Design review of a nanobody against a Pseudomonas phage tail protein

The target was a phage tail protein from Pseudomonas, and the sequence used may represent a single domain of it. Its site combined two loop segments, one rich in charged residues, with neighbouring helices that presented alanines and glutamates.

Target sequence: MNFPVYAKVGENFQQVGGDCPSGYILMVGARPEDDRAAEYVAMADGTWAIDPMIAYRAAVEIETAWRSAELLVVADQLLRIEDGDPAALSGNDRQWRDYRIQLRAWAEGADHFPDAAYRPVRPVAA

Starting binder, a nanobody (VHH) of 114 residues: DVQLQESGGGLVQAGGSLRLSCAASGSISRFNLLGWWRQAPGKEREFVARISKRGLTSLADSVKGRFTISIDSAENTLALQMNRLKPEDTAVYYCFAERSSQYWGQGTQVTVSS

Predicted complex (target, then binder):
């Protein structure tokens, strides 16, 4: 049984079934069910499309969260290196400190941010 | 079948804070979208905040800077932190979840006195 889908042009929310609310239109189909569900908006032609501004904000949030998590890894790694901990990851103190500097710079305004392909890269074995 | 239950509503003075929680039957991580909507007496239900599976948050203009939406995976709950509350925030707040179907909670009353 296919339920009608309604949405307001420019908005993400969809109503599945029932009567069309005031200001809504009948959509051709439901919003795509994928990881980017929150990035779609209803178009005037009844289709769903990724909003570039929402997609950019999503990428910024993802890269910011990744950077924050990596900074915690660096902090732990530098302590392990100082302790002589055999569980320390590859790379020396200087390399991990240089990576931390790169992570701090990885923010809005940086070249290529928030393109994940250009993330700072962890040290590798010397 | 999904059941959503809000908690944390109540009476608070203007400028105060409340934290709403929404518990789900089953894993909350299965939903593509989670959110909060509110309805004041005599008004249509309006969007407040949304969070996606990837952690993308969106807030209504009227609550930006004051409200924060988050997922607590350990407690299997959706939360709404509401700060600097105003009388116009008075409403019944509904938890919302979506995957293929859409699910709504029963609502929790928030009353902000001047």
């Amino acid at each position: 049984m296919n339920f009608p889908v309604y949405a307001k042009v420019g908005e993400n929310f969809q109503q599945v079934g029932g009567d069309c609310p005031s200001g809504y239109i009948l959509m051709v189909g439901a919003r795509p069910e994928d990881d980017r569900a929150a990035e779609y908006v209803a178009m005037a032609d009844g289709t769903w499309a990724i909003d570039p501004m929402i997609a950019y904000r999503a990428a910024v949030e993802i890269e910011t969260a990744w950077r924050s998590a990596e900074l915690l890894v660096v902090a732990d790694q530098l302590l392990r290196i100082e302790d002589g901990d055999p569980a320390a990851l590859s790379g020396n103190d200087r390399q991990w400190r240089d990576y931390r500097i790169q992570l701090r710079a990885w923010a809005e305004g940086a070249d290529h941010f928030p393109d994940a392909a250009y993330r700072p890269v962890r040290p590798v074995a010397a | 079948d999904v059941q959503l239950q809000e908690s944390g509503g109540g009476l608070v003075q203007a400028g105060g804070s409340l934290r709403l929680s929404c518990a789900a039957s089953g894993s909350i991580s299965r939903f593509n979208l989670l959110g909060w909507w509110r309805q004041a007496p005599g008004k249509e239900r309006e969007f407040v905040a949304r969070i996606s599976k990837r952690g993308l948050t969106s807030l209504a203009d009227s609550v930006k800077g004051r409200f924060t939406i988050s997922i607590d995976s350990a407690e299997n709950t959706l939360a709404l932190q509401m700060n600097r509350l105003k009388p116009e925030d008075t409403a019944v707040y509904y938890c919302f979840a979506e995957r293929s179907s859409q699910y709504w909670g029963q609502g929790t009353q928030v009353t902000v006195s001047s």

Residues are numbered sequentially along each chain, not by an antibody convention. All structures and binding outcomes described here were computed rather than measured.

In the starting design, the binder's Trp37, Phe96 and Trp104 gathered around target Phe13, while CDR3 made polar contacts with both target loops, including a salt bridge from Glu98 to target Arg31. Leu33 in CDR1 rested on target Ala37 and Ala38, and CDR2 reached from the loops to the helices. Each variant carried one mutation and was compared with its parent, the best design up to that point.

Variant 1. Asn32Tyr replaced a CDR1 residue that only grazed target Glu33, Asp34 and Ala37. Computed binding went up, and the variant became the parent. The tyrosine lay against target Glu33 and Asp34, suggesting that its ring covered loop surface that the shorter amide could hardly reach. Elsewhere, binder Ser100 gained a backbone hydrogen bond to target Glu33, and binder Gln102 lost its bond to the backbone of target Val16.

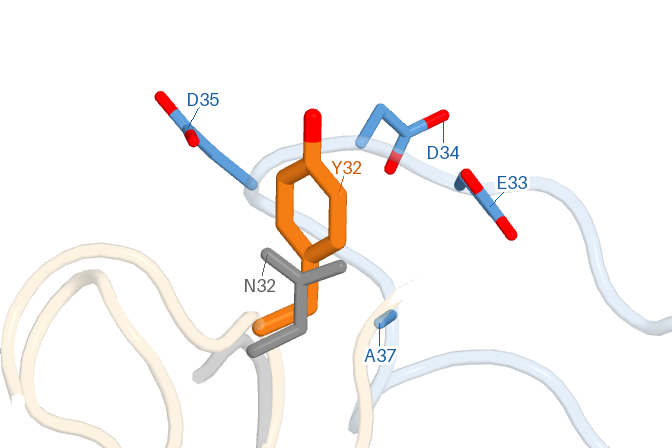
Asn32Tyr is shown with the old side chain in gray, the new one in orange, and target Glu33, Asp34, Asp35 and Ala37 in blue. These views use one predicted model apiece and draw its polar contacts as dashes; the text counts only contacts that most of the models share.

Variant 2. Ser100Arg changed a CDR3 serine that hydrogen-bonded to target Glu33 through both its backbone and its hydroxyl. Predicted binding stayed about level, so the parent was kept. Arginine retained only the backbone bond, while binder Gln102 regained its bond to target Val16. That recovery, or a general attraction to the acidic loop, may have offset the missing hydroxyl.

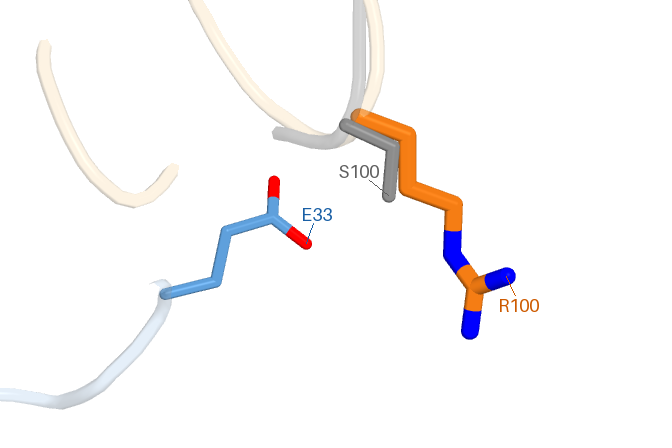
Ser100Arg is shown beside target Glu33.

Variant 3. Ser52Thr added a methyl group to a CDR2 serine in faint contact with target Ala38. The mutation was expected to hurt badly and was dropped. No reliable bound arrangement emerged, so the new contacts could not be read. One possibility is that the position had too little room for a branched side chain.

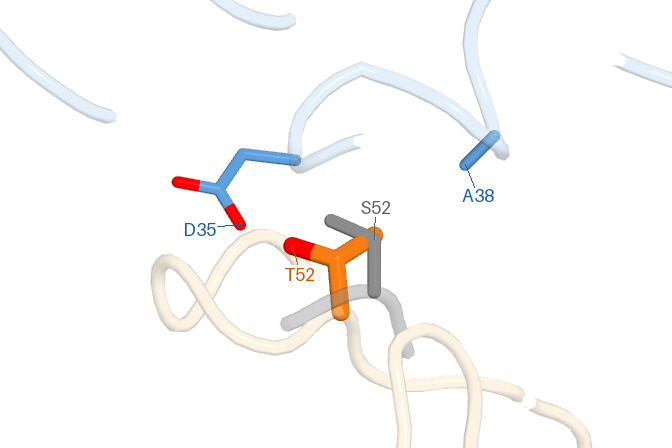
Ser52Thr is shown with target Asp35 and Ala38.

Variant 4. Gln102Asn shortened a CDR3 side chain that hydrogen-bonded to the backbone of target Gln14. This was expected to enhance affinity and was carried forward. Asparagine bonded to the backbone at both Gln14 and Val16 of the target, and binder Glu98 now also packed against Gln14. The shorter, less flexible amide probably matched the spacing of this exposed backbone better.

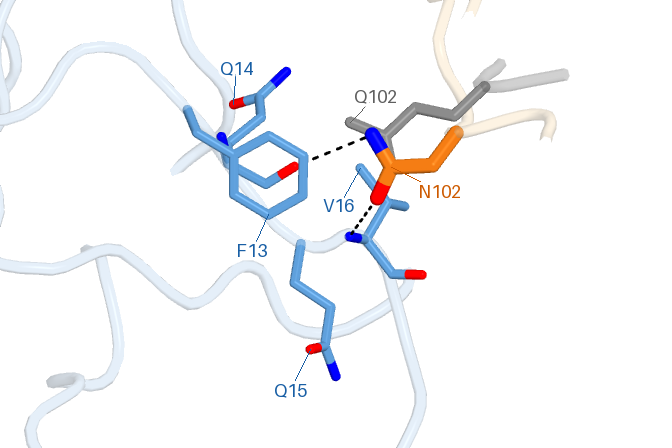
Gln102Asn is shown alongside target Phe13, Gln14, Gln15 and Val16.

Variant 5. Asn102Asp put a carboxylate in place of the amide that bonded to the backbone of target Gln14 and Val16. Computed binding went down sharply, and asparagine stayed. Only the bond to Val16 survived. Aspartate has nearly the same shape but cannot donate a side-chain hydrogen bond, so the likely costs were a lost donor and a charge partly shielded from water.

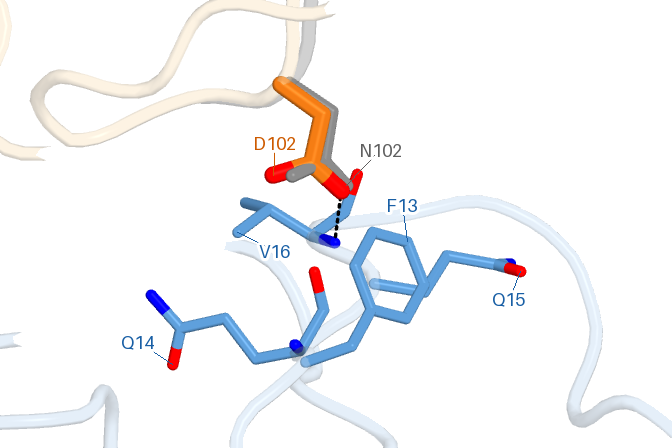
Asn102Asp is shown with the target segment from Phe13 to Val16.

Variant 6. Ser100Asp introduced an acid where the binder's serine held target Glu33 by backbone and side-chain hydrogen bonds. It was expected to reduce affinity and was not kept. The aspartate lost those bonds and made only glancing contact with Glu33. Repulsion between the carboxylates would explain why this position accepted arginine but not aspartate.

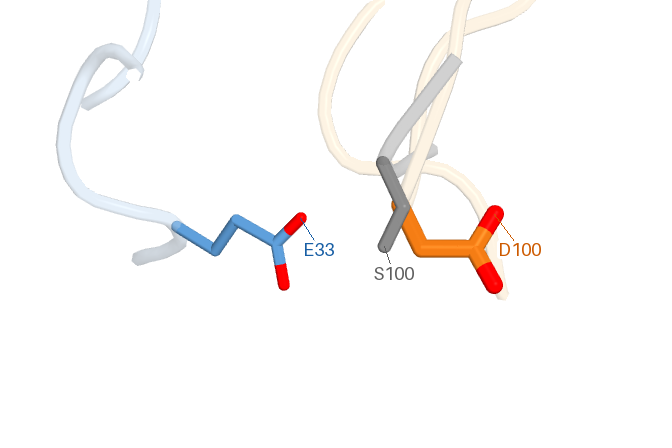
Ser100Asp is shown next to target Glu33.

Variant 7. Arg54Phe exchanged a CDR2 arginine, which in the parent lay against target Asp35, for an aromatic residue. Computed binding went far down, and the parent stood. The variant could not be placed on the target with confidence. A positive, flexible side chain plausibly suited this largely acidic surface better than a nonpolar ring did.

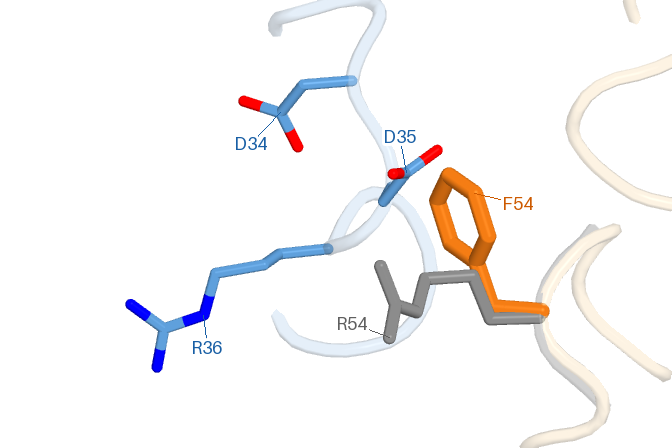
The Arg54Phe variant is laid onto the parent's pose, with target Asp34, Asp35 and Arg36 drawn.

Variant 8. Leu56Glu placed a charge at a CDR2 position where leucine packed against Glu39 and Ala58 in the target's helices. The change was expected to hurt and was set aside. Glutamate kept those contacts and also reached target Ile62, but its negative charge sat close to that of Glu39. The repulsion probably outweighed the added packing.

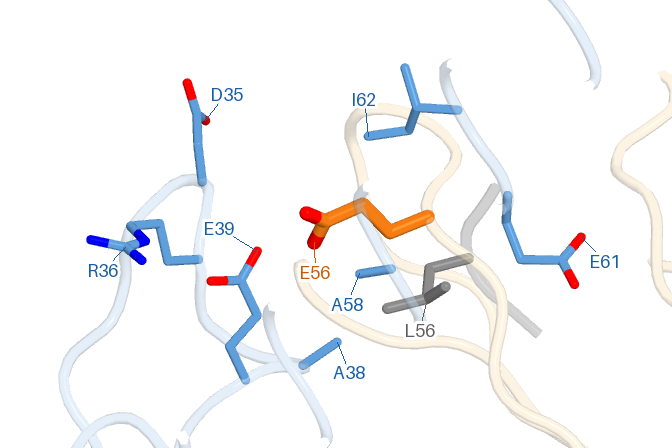
Leu56Glu is shown among target residues including Glu39, Ala58, Glu61 and Ile62.

Variant 9. Asn102His substituted an imidazole ring for the binder amide that engaged the backbone of target Gln14 and Val16. A large reduction in affinity was predicted, leaving the parent unchanged. The modelled complex was too uncertain to assign contacts. Histidine can form hydrogen bonds, but its bulkier ring may have been unable to present them in the same geometry.

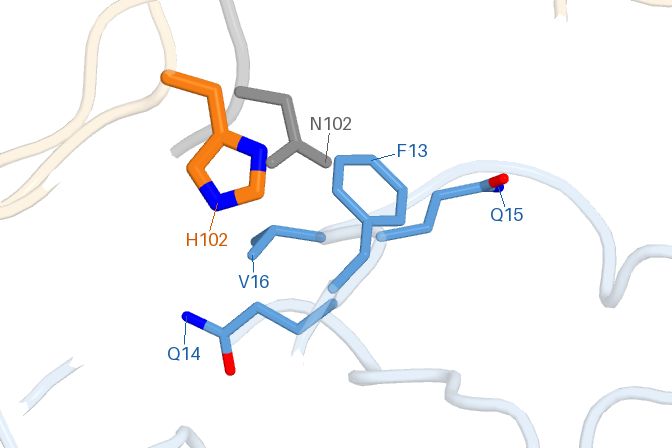
Asn102His is shown beside target Phe13, Gln14, Gln15 and Val16.

Variant 10. Arg99Ser removed a long, basic CDR3 side chain that merely brushed target Glu33. Computed binding went down steeply, so arginine was retained. Serine touched Glu33 just as lightly, but the neighbouring binder Ser100 lost its backbone and side-chain hydrogen bonds to that residue. Arg99 may therefore have acted indirectly, by supporting the shape of CDR3 or complementing the charge of the acidic loop.

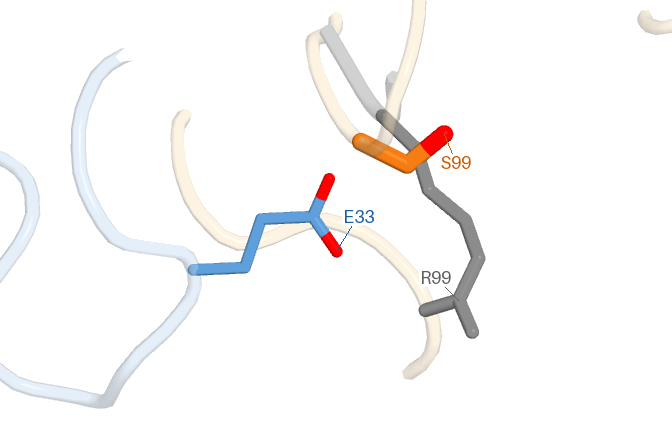
Arg99Ser is shown with target Glu33.

Variant 11. Asn102Lys brought a long, positive side chain to the position that bonded to the backbone of target Gln14 and Val16. This mutation was expected to hurt severely and was discarded. No dependable pose was found. Lysine was probably too long for the spacing, and its ammonium group cannot accept a hydrogen bond as an amide can.

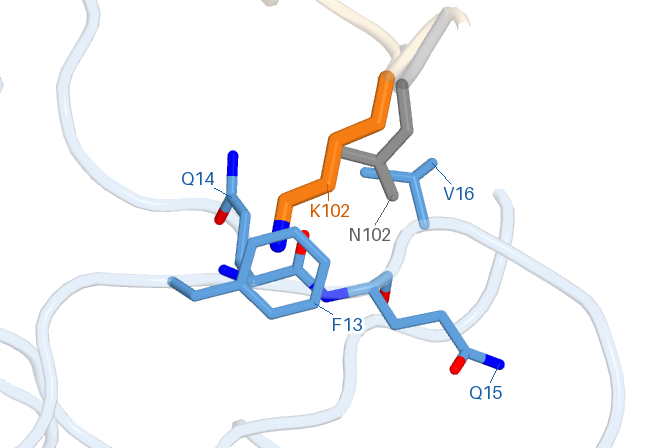
The Asn102Lys variant is superimposed on the parent's pose, with target Phe13 through Val16 drawn.

Variant 12. Asn102Met swapped the same amide, with its bonds to target Gln14 and Val16, for a nonpolar side chain. Computed binding went down by a wide margin, and asparagine again remained. The binder's placement was unresolved, but methionine would presumably have covered polar backbone groups without replacing their hydrogen bonds.

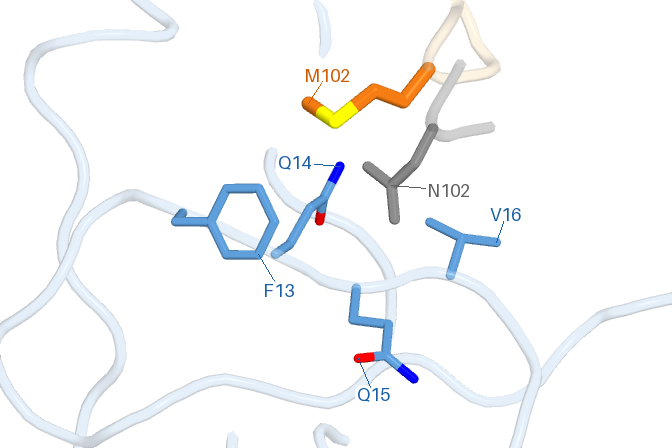
Asn102Met is shown next to target Phe13, Gln14, Gln15 and Val16.

Variant 13. Ser52Phe installed a large ring where the CDR2 serine lightly touched target Ala38. It was expected to reduce affinity greatly and was not adopted. As with threonine, there was no trustworthy model of the complex. Together the two results suggested a tight limit on size, since threonine had fared badly even with a hydroxyl.

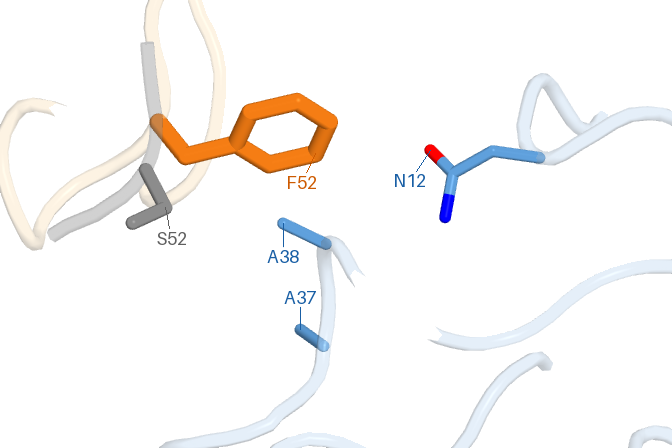
Ser52Phe is shown with target Asn12, Ala37 and Ala38.

Variant 14. Leu56Ala trimmed the CDR2 leucine that rested on target Glu39 and Ala58. The mutation was expected to help, and this variant became the parent. Alanine kept the contact with Ala58 and gave up the one with Glu39. Binder Arg50 and Ser52 now packed against target Ala38, and Ser52 hydrogen-bonded to the backbone of target Asp35. Removing bulk seems to have let CDR2 settle closer, without the charge conflict that glutamate had brought.

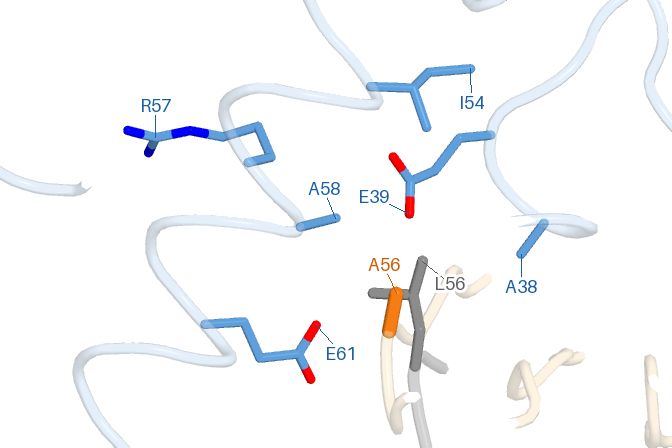
Leu56Ala is shown among target Ala38, Glu39, Ile54, Arg57, Ala58 and Glu61.

Variant 15. Ser101Glu altered a CDR3 serine in marginal contact with target Val16. Computed binding went down, and serine was kept. The glutamate only skimmed target Phe3, and these sparse contacts did not explain the loss.

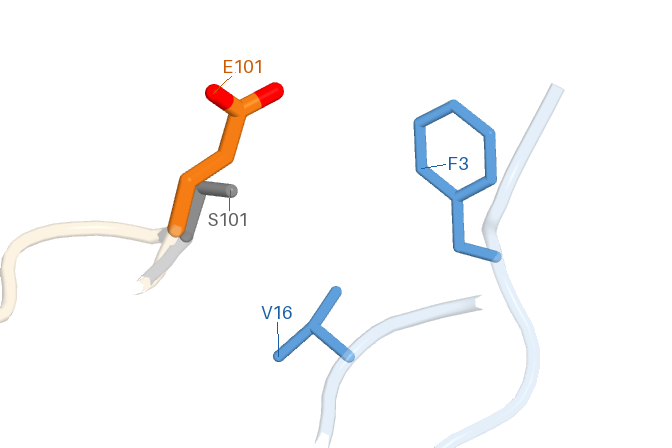
Ser101Glu is shown with target Phe3 and Val16.

Variant 16. Ser58Asn enlarged a CDR2 residue that just reached target Ala38. Computed binding went up, and the mutation was kept. Asparagine made light contact with target Ala38 and Ile54, while binder Ser52 ceased to pack against Ala38. These small shifts offered no clear reason for the gain.

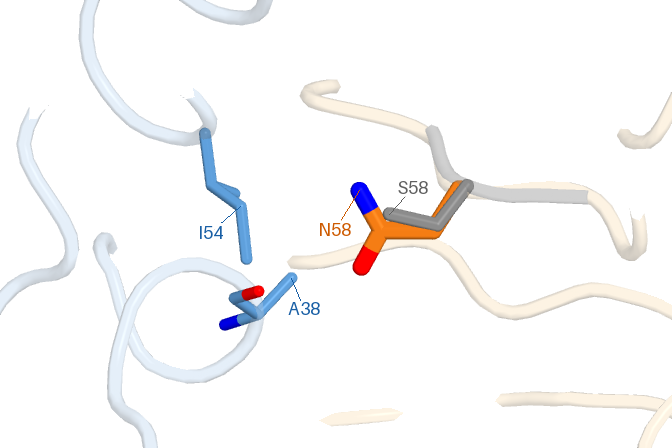
Ser58Asn is shown beside target Ala38 and Ile54.

The best design overall was variant 16, which carried Asn32Tyr + Leu56Ala + Ser58Asn + Gln102Asn. Its predicted binding was far better than that of the starting design, and its interface was modelled with confidence.

Final sequence: DVQLQESGGGLVQAGGSLRLSCAASGSISRFYLLGWWRQAPGKEREFVARISKRGATNLADSVKGRFTISIDSAENTLALQMNRLKPEDTAVYYCFAERSSNYWGQGTQVTVSS

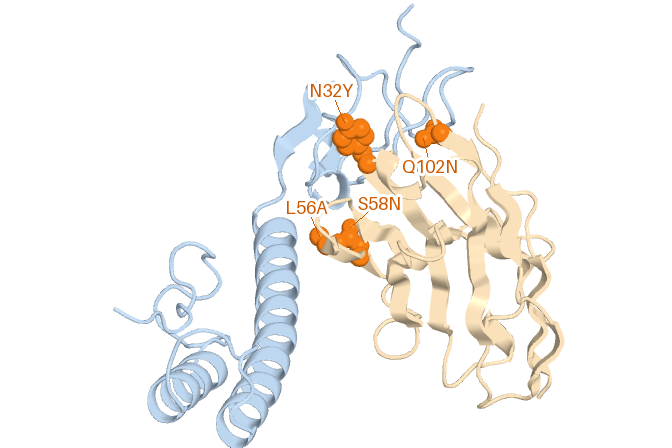
The whole final complex is shown with the target in pale blue, the binder in pale orange, and the side chains that differ from the start as orange spheres.

The predictions favored a binder that met the target's Asn12 to Val16 loop with aromatic packing and closely fitted hydrogen bonds. In the final model, binder Trp37, Phe96 and Trp104 surrounded target Phe13, Arg50 bonded to target Asn12, and Glu98 engaged target Gln14 and Arg31. On the helices, binder Leu33 covered target Ala37 and Ala38, and Thr57 bonded to target Glu61. None of these binder positions was mutated, so their importance was inferred from contacts alone. Position 102 was tested directly and favored the short, neutral amide of asparagine. Glutamine did less well, and aspartate, histidine, lysine and methionine were all expected to reduce affinity greatly.

Along the target's acidic stretch from Glu33 to Asp35, the predictions favored tyrosine at binder position 32 and arginine at 54 and 99, even though Arg99 made little direct contact. Position 100 accepted serine or arginine. In CDR2 they favored compact side chains, with serine at 52, alanine at 56 and asparagine at 58. The changes to avoid, on this computed evidence, were enlarging binder position 52, giving up the arginine at 54 or 99, and placing an acidic side chain at 56, 100, 101 or 102.